Reshaping a minibinder against a HEPN domain protein

The surface this binder covered had two parts. One was a helical face where phenylalanine and leucine sat among charged side chains. The other was a helix and adjoining loop rich in tyrosine, arginine and lysine. Both belonged to a HEPN domain-containing protein from Alphaproteobacteria, and the binder was a helical minibinder of 67 residues.

Target sequence: MKRPLRKLPLAKQRELDAAVEIIQEGFAKAISTRRADRLKNGRILKIILFGSYARGDWVHDPVGRYFSDFDLLVVVDHDDLTDFEFWEDVEKRLLAELSAGALRTPVSLIVHSLDDVNWKLEHGRGFFIDIARDGVVLQDTPGVAFSAPQPLPPSTALEEASDHFEDWQGATTRFLKLAKIATEEGMQDEEWRKNAAFNLHQTAETIYQGLLQVLTLYSPKSHNLIRLRNMTEPLEPRLRDVWPHETKFQKRCFELLRAAYVKARYSRHYRITDEELAFLTERIEVLRDVVRAACEARIEELRLLAE

Starting binder: MTWREKMEAAGYTAEQQERFYDVLRNAVENDSADLMLFAAEMLDPRFGDDFETMDEIFAEVEEELRR

This is the structural model for those sequences.
Amino acid sequence: MKRPLRKLPLAKQRELDAAVEIIQEGFAKAISTRRADRLKNGRILKIILFGSYARGDWVHDPVGRYFSDFDLLVVVDHDDLTDFEFWEDVEKRLLAELSAGALRTPVSLIVHSLDDVNWKLEHGRGFFIDIARDGVVLQDTPGVAFSAPQPLPPSTALEEASDHFEDWQGATTRFLKLAKIATEEGMQDEEWRKNAAFNLHQTAETIYQGLLQVLTLYSPKSHNLIRLRNMTEPLEPRLRDVWPHETKFQKRCFELLRAAYVKARYSRHYRITDEELAFLTERIEVLRDVVRAACEARIEELRLLAE
Amino acid sequence: MTWREKMEAAGYTAEQQERFYDVLRNAVENDSADLMLFAAEMLDPRFGDDFETMDEIFAEVEEELRR
């Protein structure tokens, strides 16, 4: 584990302190009404900062509309405490603080039990091994330690990564085909253009999650493309060029894609043009090609190690 | 089934249903992608891959809000 956050600006350190306090207070409230002793006596054992703010390569770009999240791992003592119902108020308060401007940095949580983290460390989940090595501890519990990381044998890692890559190829192909069909129908029907945007979002989400799965054997559940970009771009720097942000048109297109998961389905104000869809389709094909190349390179690396 | 009945059948309490309604109302009133995503995430535990049911719940709540 790394030492405290000496290199962050004081404003960012205060934001982290506020986020930790919200997490602690929200969790304490959520368990206070439970009947089962295991839940009522539930504990946060560790809160660990990882990702760009832990590495020091974070981005805060309001002009480009690109913001690195504070990535936090919350380690709890029981798997039952990972259920969304225990974290809903925490997530709502963090979102409210961001909307009010009290936080200027988005916060992303992953919540795992100590046993689950230890299993992942013992079974070569590189995502968690990196957190255990490089993460900054914000809250800890004396006498509670992570298991020693155990990398997978190369032949096992190759098998798992290859299975993820096969699933990725199939899913990516199907979602992109649906998006292109919907785009063609959208030439005559605005509702089909919204459907196309939704399927392009699903395609991008699938592509990013697959990169995480192939390279690290883990992907958090997320429909948030900003979060997925933040997690994947350090693993494959060529991804930073997929979403150009030099013109208003380019910025608008990414915002339309980012919002499509919910607003293309649920907002009467969502509008997207054929030109915007064509741009997004072309960018997502570039995204696919970059990720495919990165995944193929990783699999070849594992083959050489397994020999 | 109403959206409340769908949520109750899936295991959401009346309090959880009211919190979902309040979040989605705010999301619609402000046309907020972030609040709409949070509302969808509130349904993920029980409806995650059931987009048809999630879409029905959203549509029914939005129709109720227009009354």
């Amino acid at each position: 584990m790394k030492r405290p956050l000496r290199k962050l600006p004081l404003a960012k350190q205060r934001e982290l302190d506020a986020a930790v306090e919200i997490i602690q207070e929200g969790f304490a409230k959520a368990i206070s009404t439970r009947r089962a002793d295991r839940l009522k006596n539930g504990r946060i054992l560790k809160i660990i900062l990882f990702g760009s703010y832990a590495r020091g390569d974070w981005v805060h770009d309001p002009v480009g509309r690109y913001f690195s999240d504070f990535d936090l791992l919350v380690v709890v003592d029981h798997d039952d405490l990972t259920d969304f119902e225990f974290w809903e108020d925490v997530e709502k308060r963090l979102l409210a603080e961001l909307s009010a401007g009290a936080l200027r940095t988005p916060v992303s949580l992953i919540v795992h039990s100590l046993d689950d983290v230890n299993w992942k460390l013992e079974h070569g989940r590189g995502f968690f091994i990196d957190i255990a090595r490089d993460g900054v501890v914000l809250q800890d519990t004396p006498g509670v330690a992570f298991s020693a990381p155990q990398p997978l044998p190369p032949s096992t890692a190759l098998e798992e990564a290859s299975d993820h890559f096969e699933d990725w190829q199939g899913a990516t192909t199907r979602f992109l085909k649906l998006a292109k069909i919907a785009t063609e129908e959208g030439m005559q029907d605005e509702e089909w253009r919204k459907n196309a945007a939704f399927n392009l979002h699903q395609t991008a989400e699938t592509i990013y999650q697959g990169l995480l799965q192939v390279l690290t054997l883990y992907s958090p559940k997320s429909h948030n493309l900003i979060r997925l970009r933040n997690m994947t771009e350090p693993l494959e720097p060529r991804l930073r060029d997929v979403w150009p942000h030099e013109t208003k048109f380019q910025k608008r297109c990414f915002e339309l894609l980012r919002a499509a998961y919910v607003k293309a389905r649920y907002s009467r104000h969502y509008r997207i043009t054929d030109e915007e869809l064509a741009f997004l389709t072309e960018r997502i094909e570039v995204l696919r090609d970059v990720v495919r190349a990165a995944c193929e390179a990783r699999i070849e690396e594992l083959r050489l190690l397994a020999e | 089934m109403t959206w409340r009945e769908k949520m109750e059948a899936a295991g959401y309490t009346a309090e959880q249903q009211e919190r979902f309604y309040d979040v989605l109302r705010n999301a619609v009133e402000n046309d907020s992608a972030d609040l709409m995503l949070f509302a969808a995430e509130m349904l993920d535990p029980r409806f995650g891959d059931d987009f048809e049911t999630m879409d029905e719940i959203f549509a029914e709540v939005e129709e109720e809000l227009r009354r």

Every structure and outcome here was predicted by computer, and none was checked by experiment. Each mutant was made from, and compared with, the working design, meaning the best one so far.

For the D31F+D44N mutant, predicted binding strength shrank sharply. The binder's D31, in a loop, had formed a salt bridge with the target's K263 and a hydrogen bond to S267, and a phenylalanine side chain can do neither. D44 had only grazed the target's H223. The mutant could not be placed reliably, so the lost polar contacts were a plausible but unproven cause.

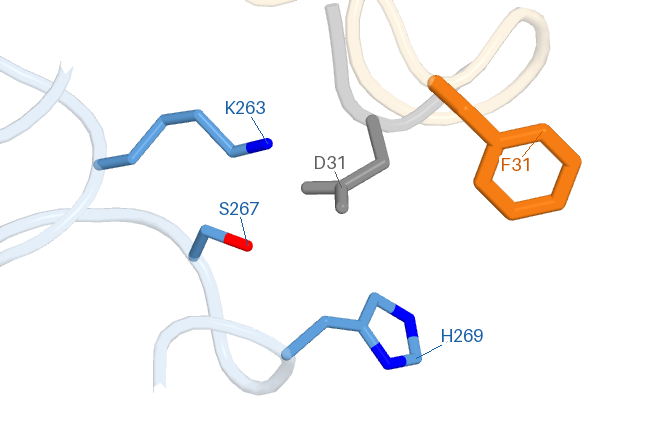
D31F near the target's K263, S267 and H269, with the mutant laid onto the earlier pose, the old side chain gray, the new one orange and target residues blue. Throughout, dashed lines are the polar contacts of just the one model drawn; the text follows the consensus of the predictions, so the two can differ.

Following F38Y+F51Y+D55E, the modelled complex was far less stable. On the binder's third helix, F38 had nestled among the target's F84, E88, E91, K92 and L95. On the fourth, F51 had touched the target's Y261, and D55 had paired with R265. Two added hydroxyls and a longer acid are modest changes, but no dependable arrangement emerged to show which mattered.

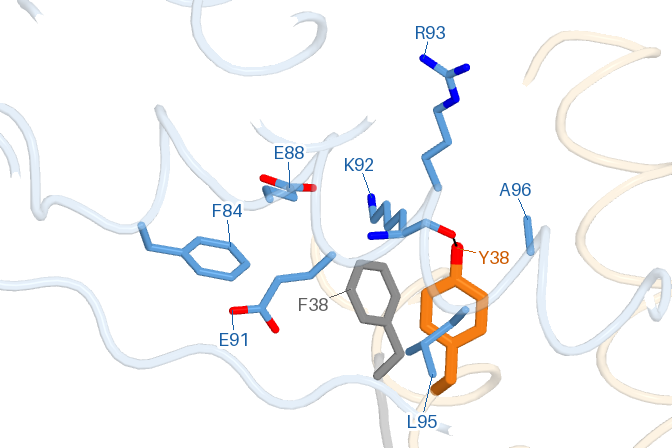
F38Y with the target's F84, E88, E91, K92, R93, L95 and A96.

Relative to the working design, R19K+M42Q+F51D probably bound much worse. The binder's R19 had formed a salt bridge with the target's E88, M42 had rested against F84 and E88, and F51 against Y261. Putting polar groups beside those target rings may have been costly, though the mutant's position was too uncertain to tell.

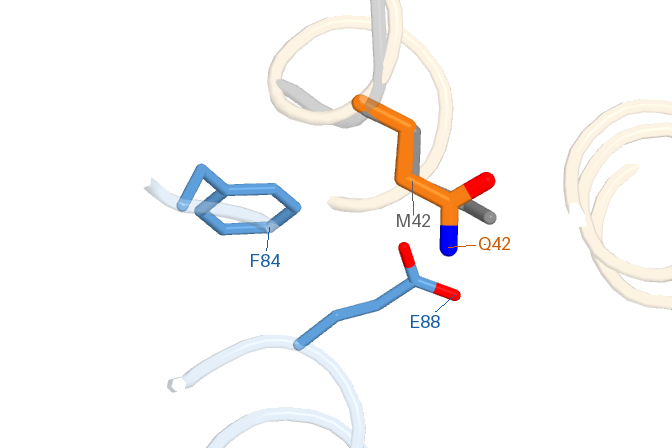
M42Q beside the target's F84 and E88, with the mutant laid onto the earlier pose.

With L35M+F38L+M54Q, the predicted interaction was reinforced. The binder's L35 had touched only the target's L95, whereas the longer, flexible methionine also reached K92 and A96. L38 gave up E88 but kept the phenylalanine's other partners, and position 54 stayed peripheral. The binder's L37 also gained the target's H223 and N224, and E41 met F84, while D31 lost S267 and H269. A better fit along the third helix may explain the gain, but no replacement was tested alone. This became the working design.

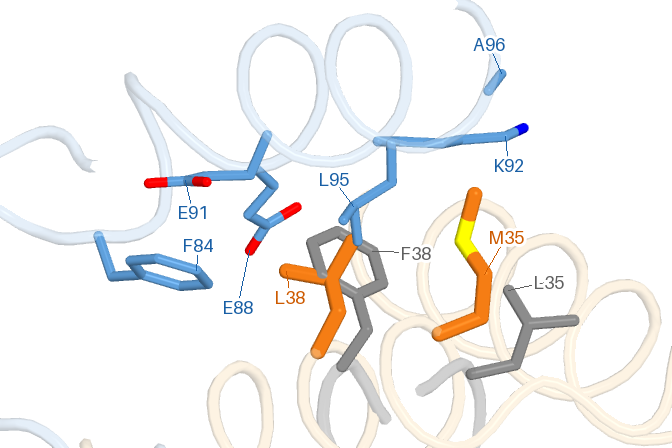
F38L and L35M with the target's F84, E88, E91, K92, L95 and A96.

Carrying Q54W+D55Y+F58K, the binder was expected to attach far less firmly. Q54 had only brushed the target's R265, but D55 had formed a salt bridge with it, and F58 had lain against V262 and Y266. Removing an acid and adding a lysine near an arginine seemed a poor match, although no trustworthy structure was available to confirm that.

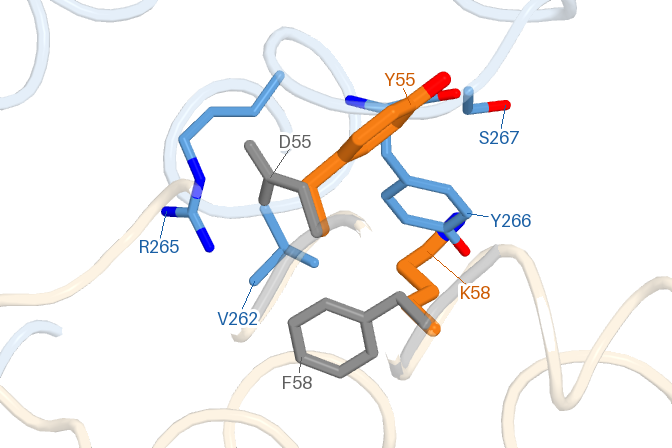
D55Y and F58K near the target's V262, R265, Y266 and S267, with the mutant laid onto the earlier pose.

The predicted change in binding for R19K+D44H was an increase. On the binder's second helix, lysine kept the positive charge at position 19 but paired with the target's D89 instead of E88. H44 made no lasting contact. Elsewhere, the binder's E62 gained a hydrogen bond to the target's S267, and R66 no longer sat near the like-charged R268, though M35 lost A96. These shifts may have helped, but the two replacements could not be separated, and R19K had also appeared in a much weaker mutant. Both were carried into the working design.

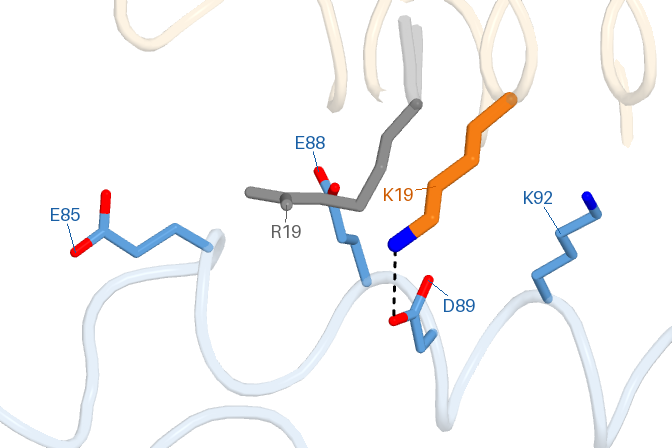
R19K with the target's E85, E88, D89 and K92.

For E41F+E62K, the computed strength of binding fell steeply. The binder's E41 had leaned on the target's F84, while E62 had hydrogen-bonded to Y266 and S267. Reversing the charge at position 62, near an already positive stretch of target, was a reasonable suspect, but the new contacts could not be determined.

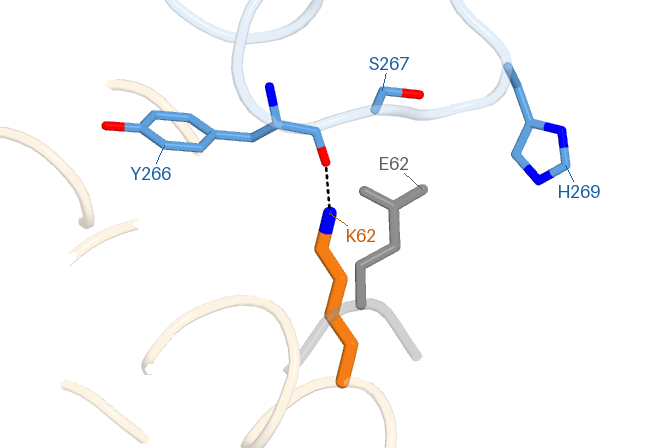
E62K with the target's Y266, S267 and H269.

After A40T+F51L+F58W, the complex was predicted to be less stable. The binder's T40, like the alanine before it, only skimmed the target. L51 touched the target's F198 instead of R265, and the bulkier W58 kept Y266 but lost V262. The binder's M36 also lost Y266. Poorer packing around the target's V262 and Y266 may have outweighed new hydrogen bonds from the binder's Q16 and D31.

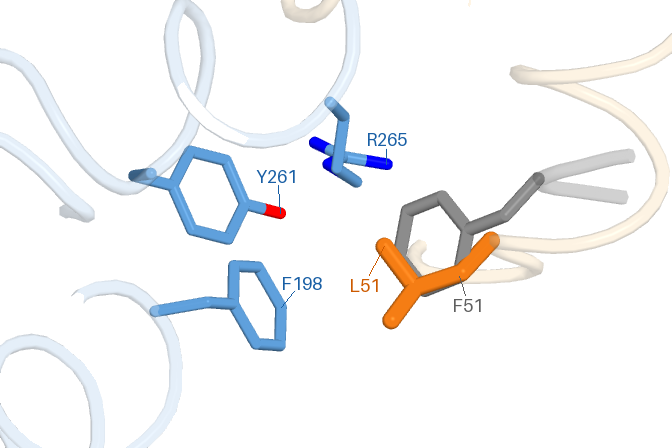
F51L with the target's F198, Y261 and R265.

Compared with the working design, L24F+L38A+E41I probably bound far worse. The binder's L24 had been marginal, but L38 had touched the target's F84, E91, K92 and L95, and E41 had also met F84. Alanine would probably leave a gap there, although the mutant found no convincing position on the target.

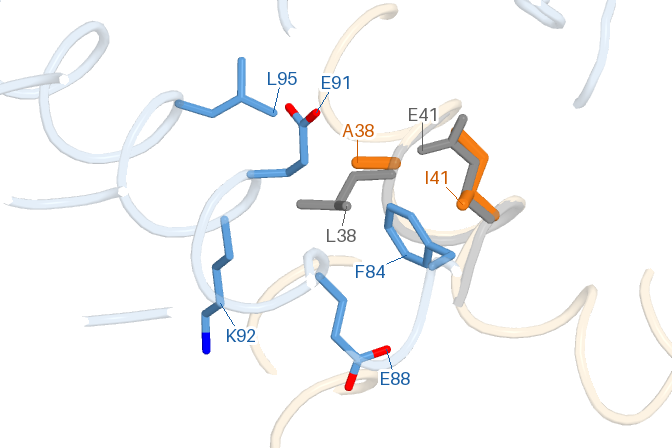
L38A and E41I near the target's F84, E88, E91, K92 and L95, with the mutant laid onto the earlier pose.

With V23I+D55N, the modelled interaction was essentially undisturbed. The binder's I23 rested against the target's K92 as valine had. N55 exchanged the salt bridge to the target's R265 for a hydrogen bond and still lay against R265 and Y266, suggesting that a small polar group could serve without a charge. The working design stayed as it was.

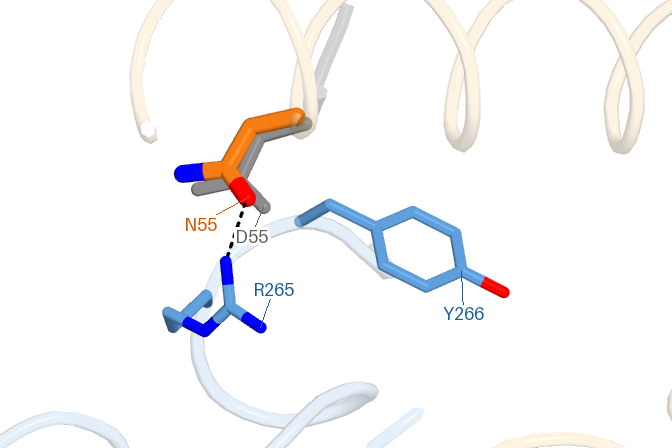
D55N with the target's R265 and Y266.

Carrying L38R+F58Y+R66L, the binder was predicted to hold on much less firmly. R38 formed a salt bridge with the target's D69 but kept only L95 of the leucine's partners, and the binder shifted position. Y58 preserved the contacts with the target's V262 and Y266, while L66 still touched H269 but lost the hydrogen bond to it. The new salt bridge apparently could not make up for the disrupted fit.

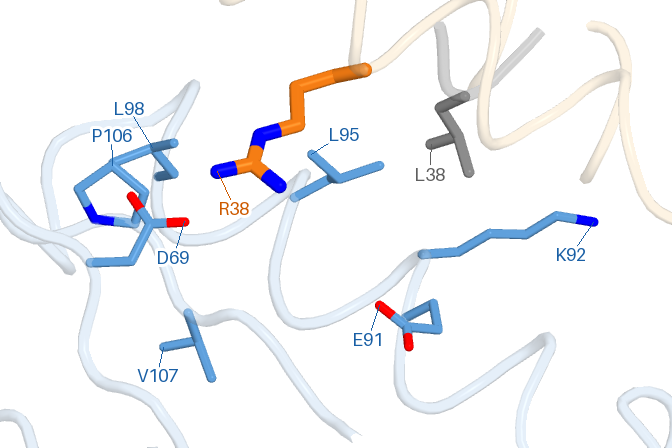
L38R with the target's D69, E91, K92, L95, L98, P106 and V107.

For L37V+F51L, the expected change in binding was a decrease. The binder's L37 had sat against the target's H223, N224 and Y261, but the shorter valine scarcely reached H223 and Y261. L51 likewise only grazed the target's R265. Both smaller side chains seemed to leave the interface underfilled.

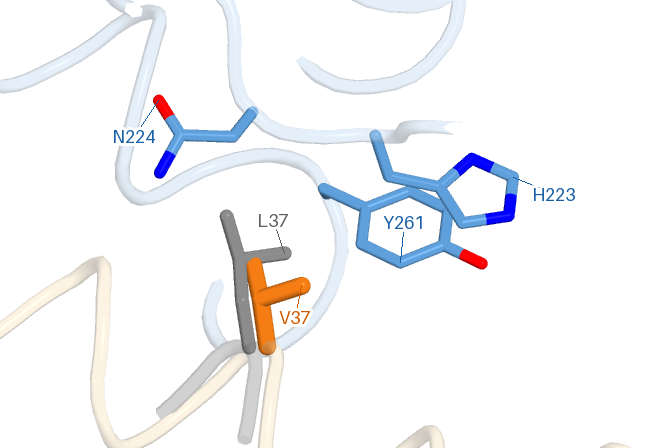
L37V with the target's H223, N224 and Y261.

For the L38Y+E41L+E62S mutant, predicted binding strength dropped a long way. It put a larger, hydroxyl-bearing ring into the site beside the target's F84 and L95, changed another partner of F84, and shortened the side chain that had hydrogen-bonded to Y266 and S267. With no reliable placement, the blame could not be divided.

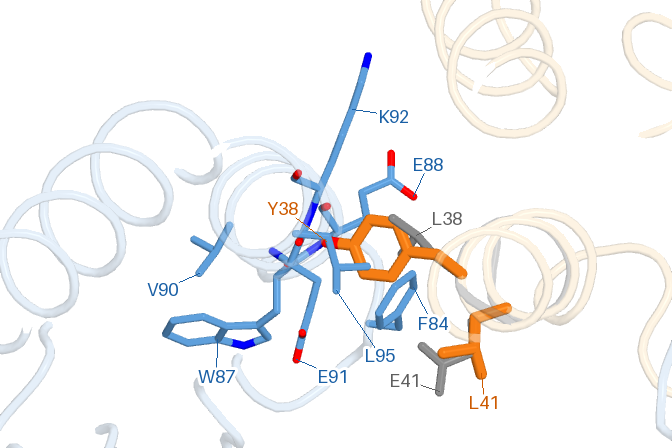
L38Y and E41L near the target's F84, W87, E88, V90, E91, K92 and L95, with the mutant laid onto the earlier pose.

Following V23K+A33D+L37E, the computed complex was much less stable. The binder's K23 lost contact with the target's K92, perhaps through charge repulsion. D33 left the target's R258 for K263 and S267, and E37 abandoned the leucine's site for V262. The binder shifted, and its D31 traded the target's K263 for R268. Three new charges seemed to have displaced a fit that relied on nonpolar side chains.

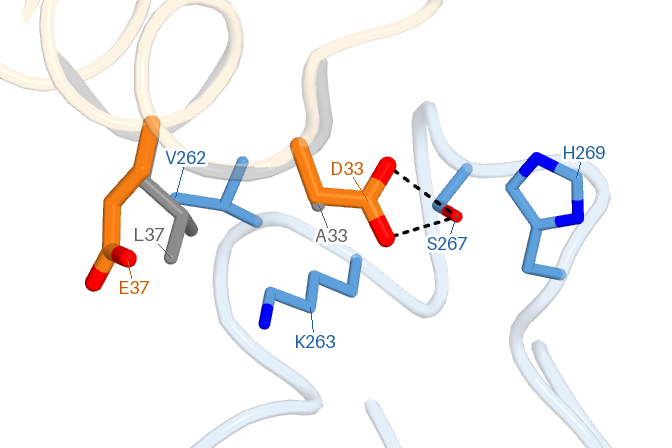
L37E and A33D with the target's V262, K263, S267 and H269, with the old binder laid onto the new pose.

The best design overall carried L35M+F38L+M54Q and R19K+D44H. It was predicted to bind better than the start, with a confidently modelled interface.

Final binder: MTWREKMEAAGYTAEQQEKFYDVLRNAVENDSADMMLLAAEMLHPRFGDDFETQDEIFAEVEEELRR

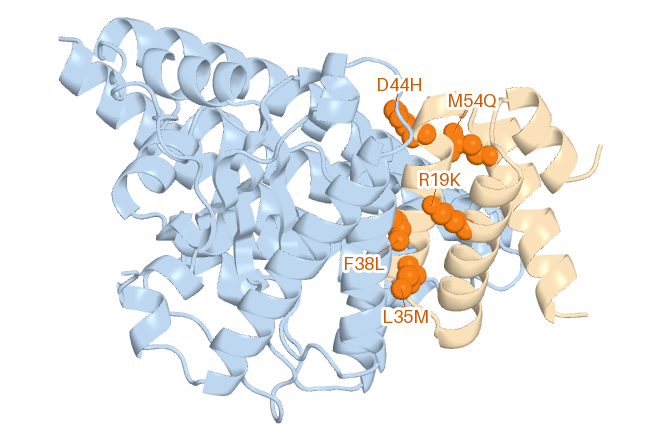
The final complex, with the target pale blue, the binder pale orange and side chains that differ from the start as orange spheres.

The predictions favored a nonpolar core on the binder's third helix: M35 against the target's L95, M36 against V262 and Y266, L37 against H223 and Y261, and L38 between F84 and L95. On the fourth helix, they favored phenylalanines at 51 and 58, beside the target's R265 and Y266.

Around that core, they favored complementary polar groups: the binder's K19 for the target's D89, D31 for K263, D34 for R258, aspartate or asparagine at 55 for R265, and E62 for Y266 and S267. Mutants that shrank or charged position 37, put alanine, arginine or tyrosine at 38, or removed the acid at 31 or 62 all fared worse in prediction. Those are the changes to avoid, bearing in mind that each came with other replacements.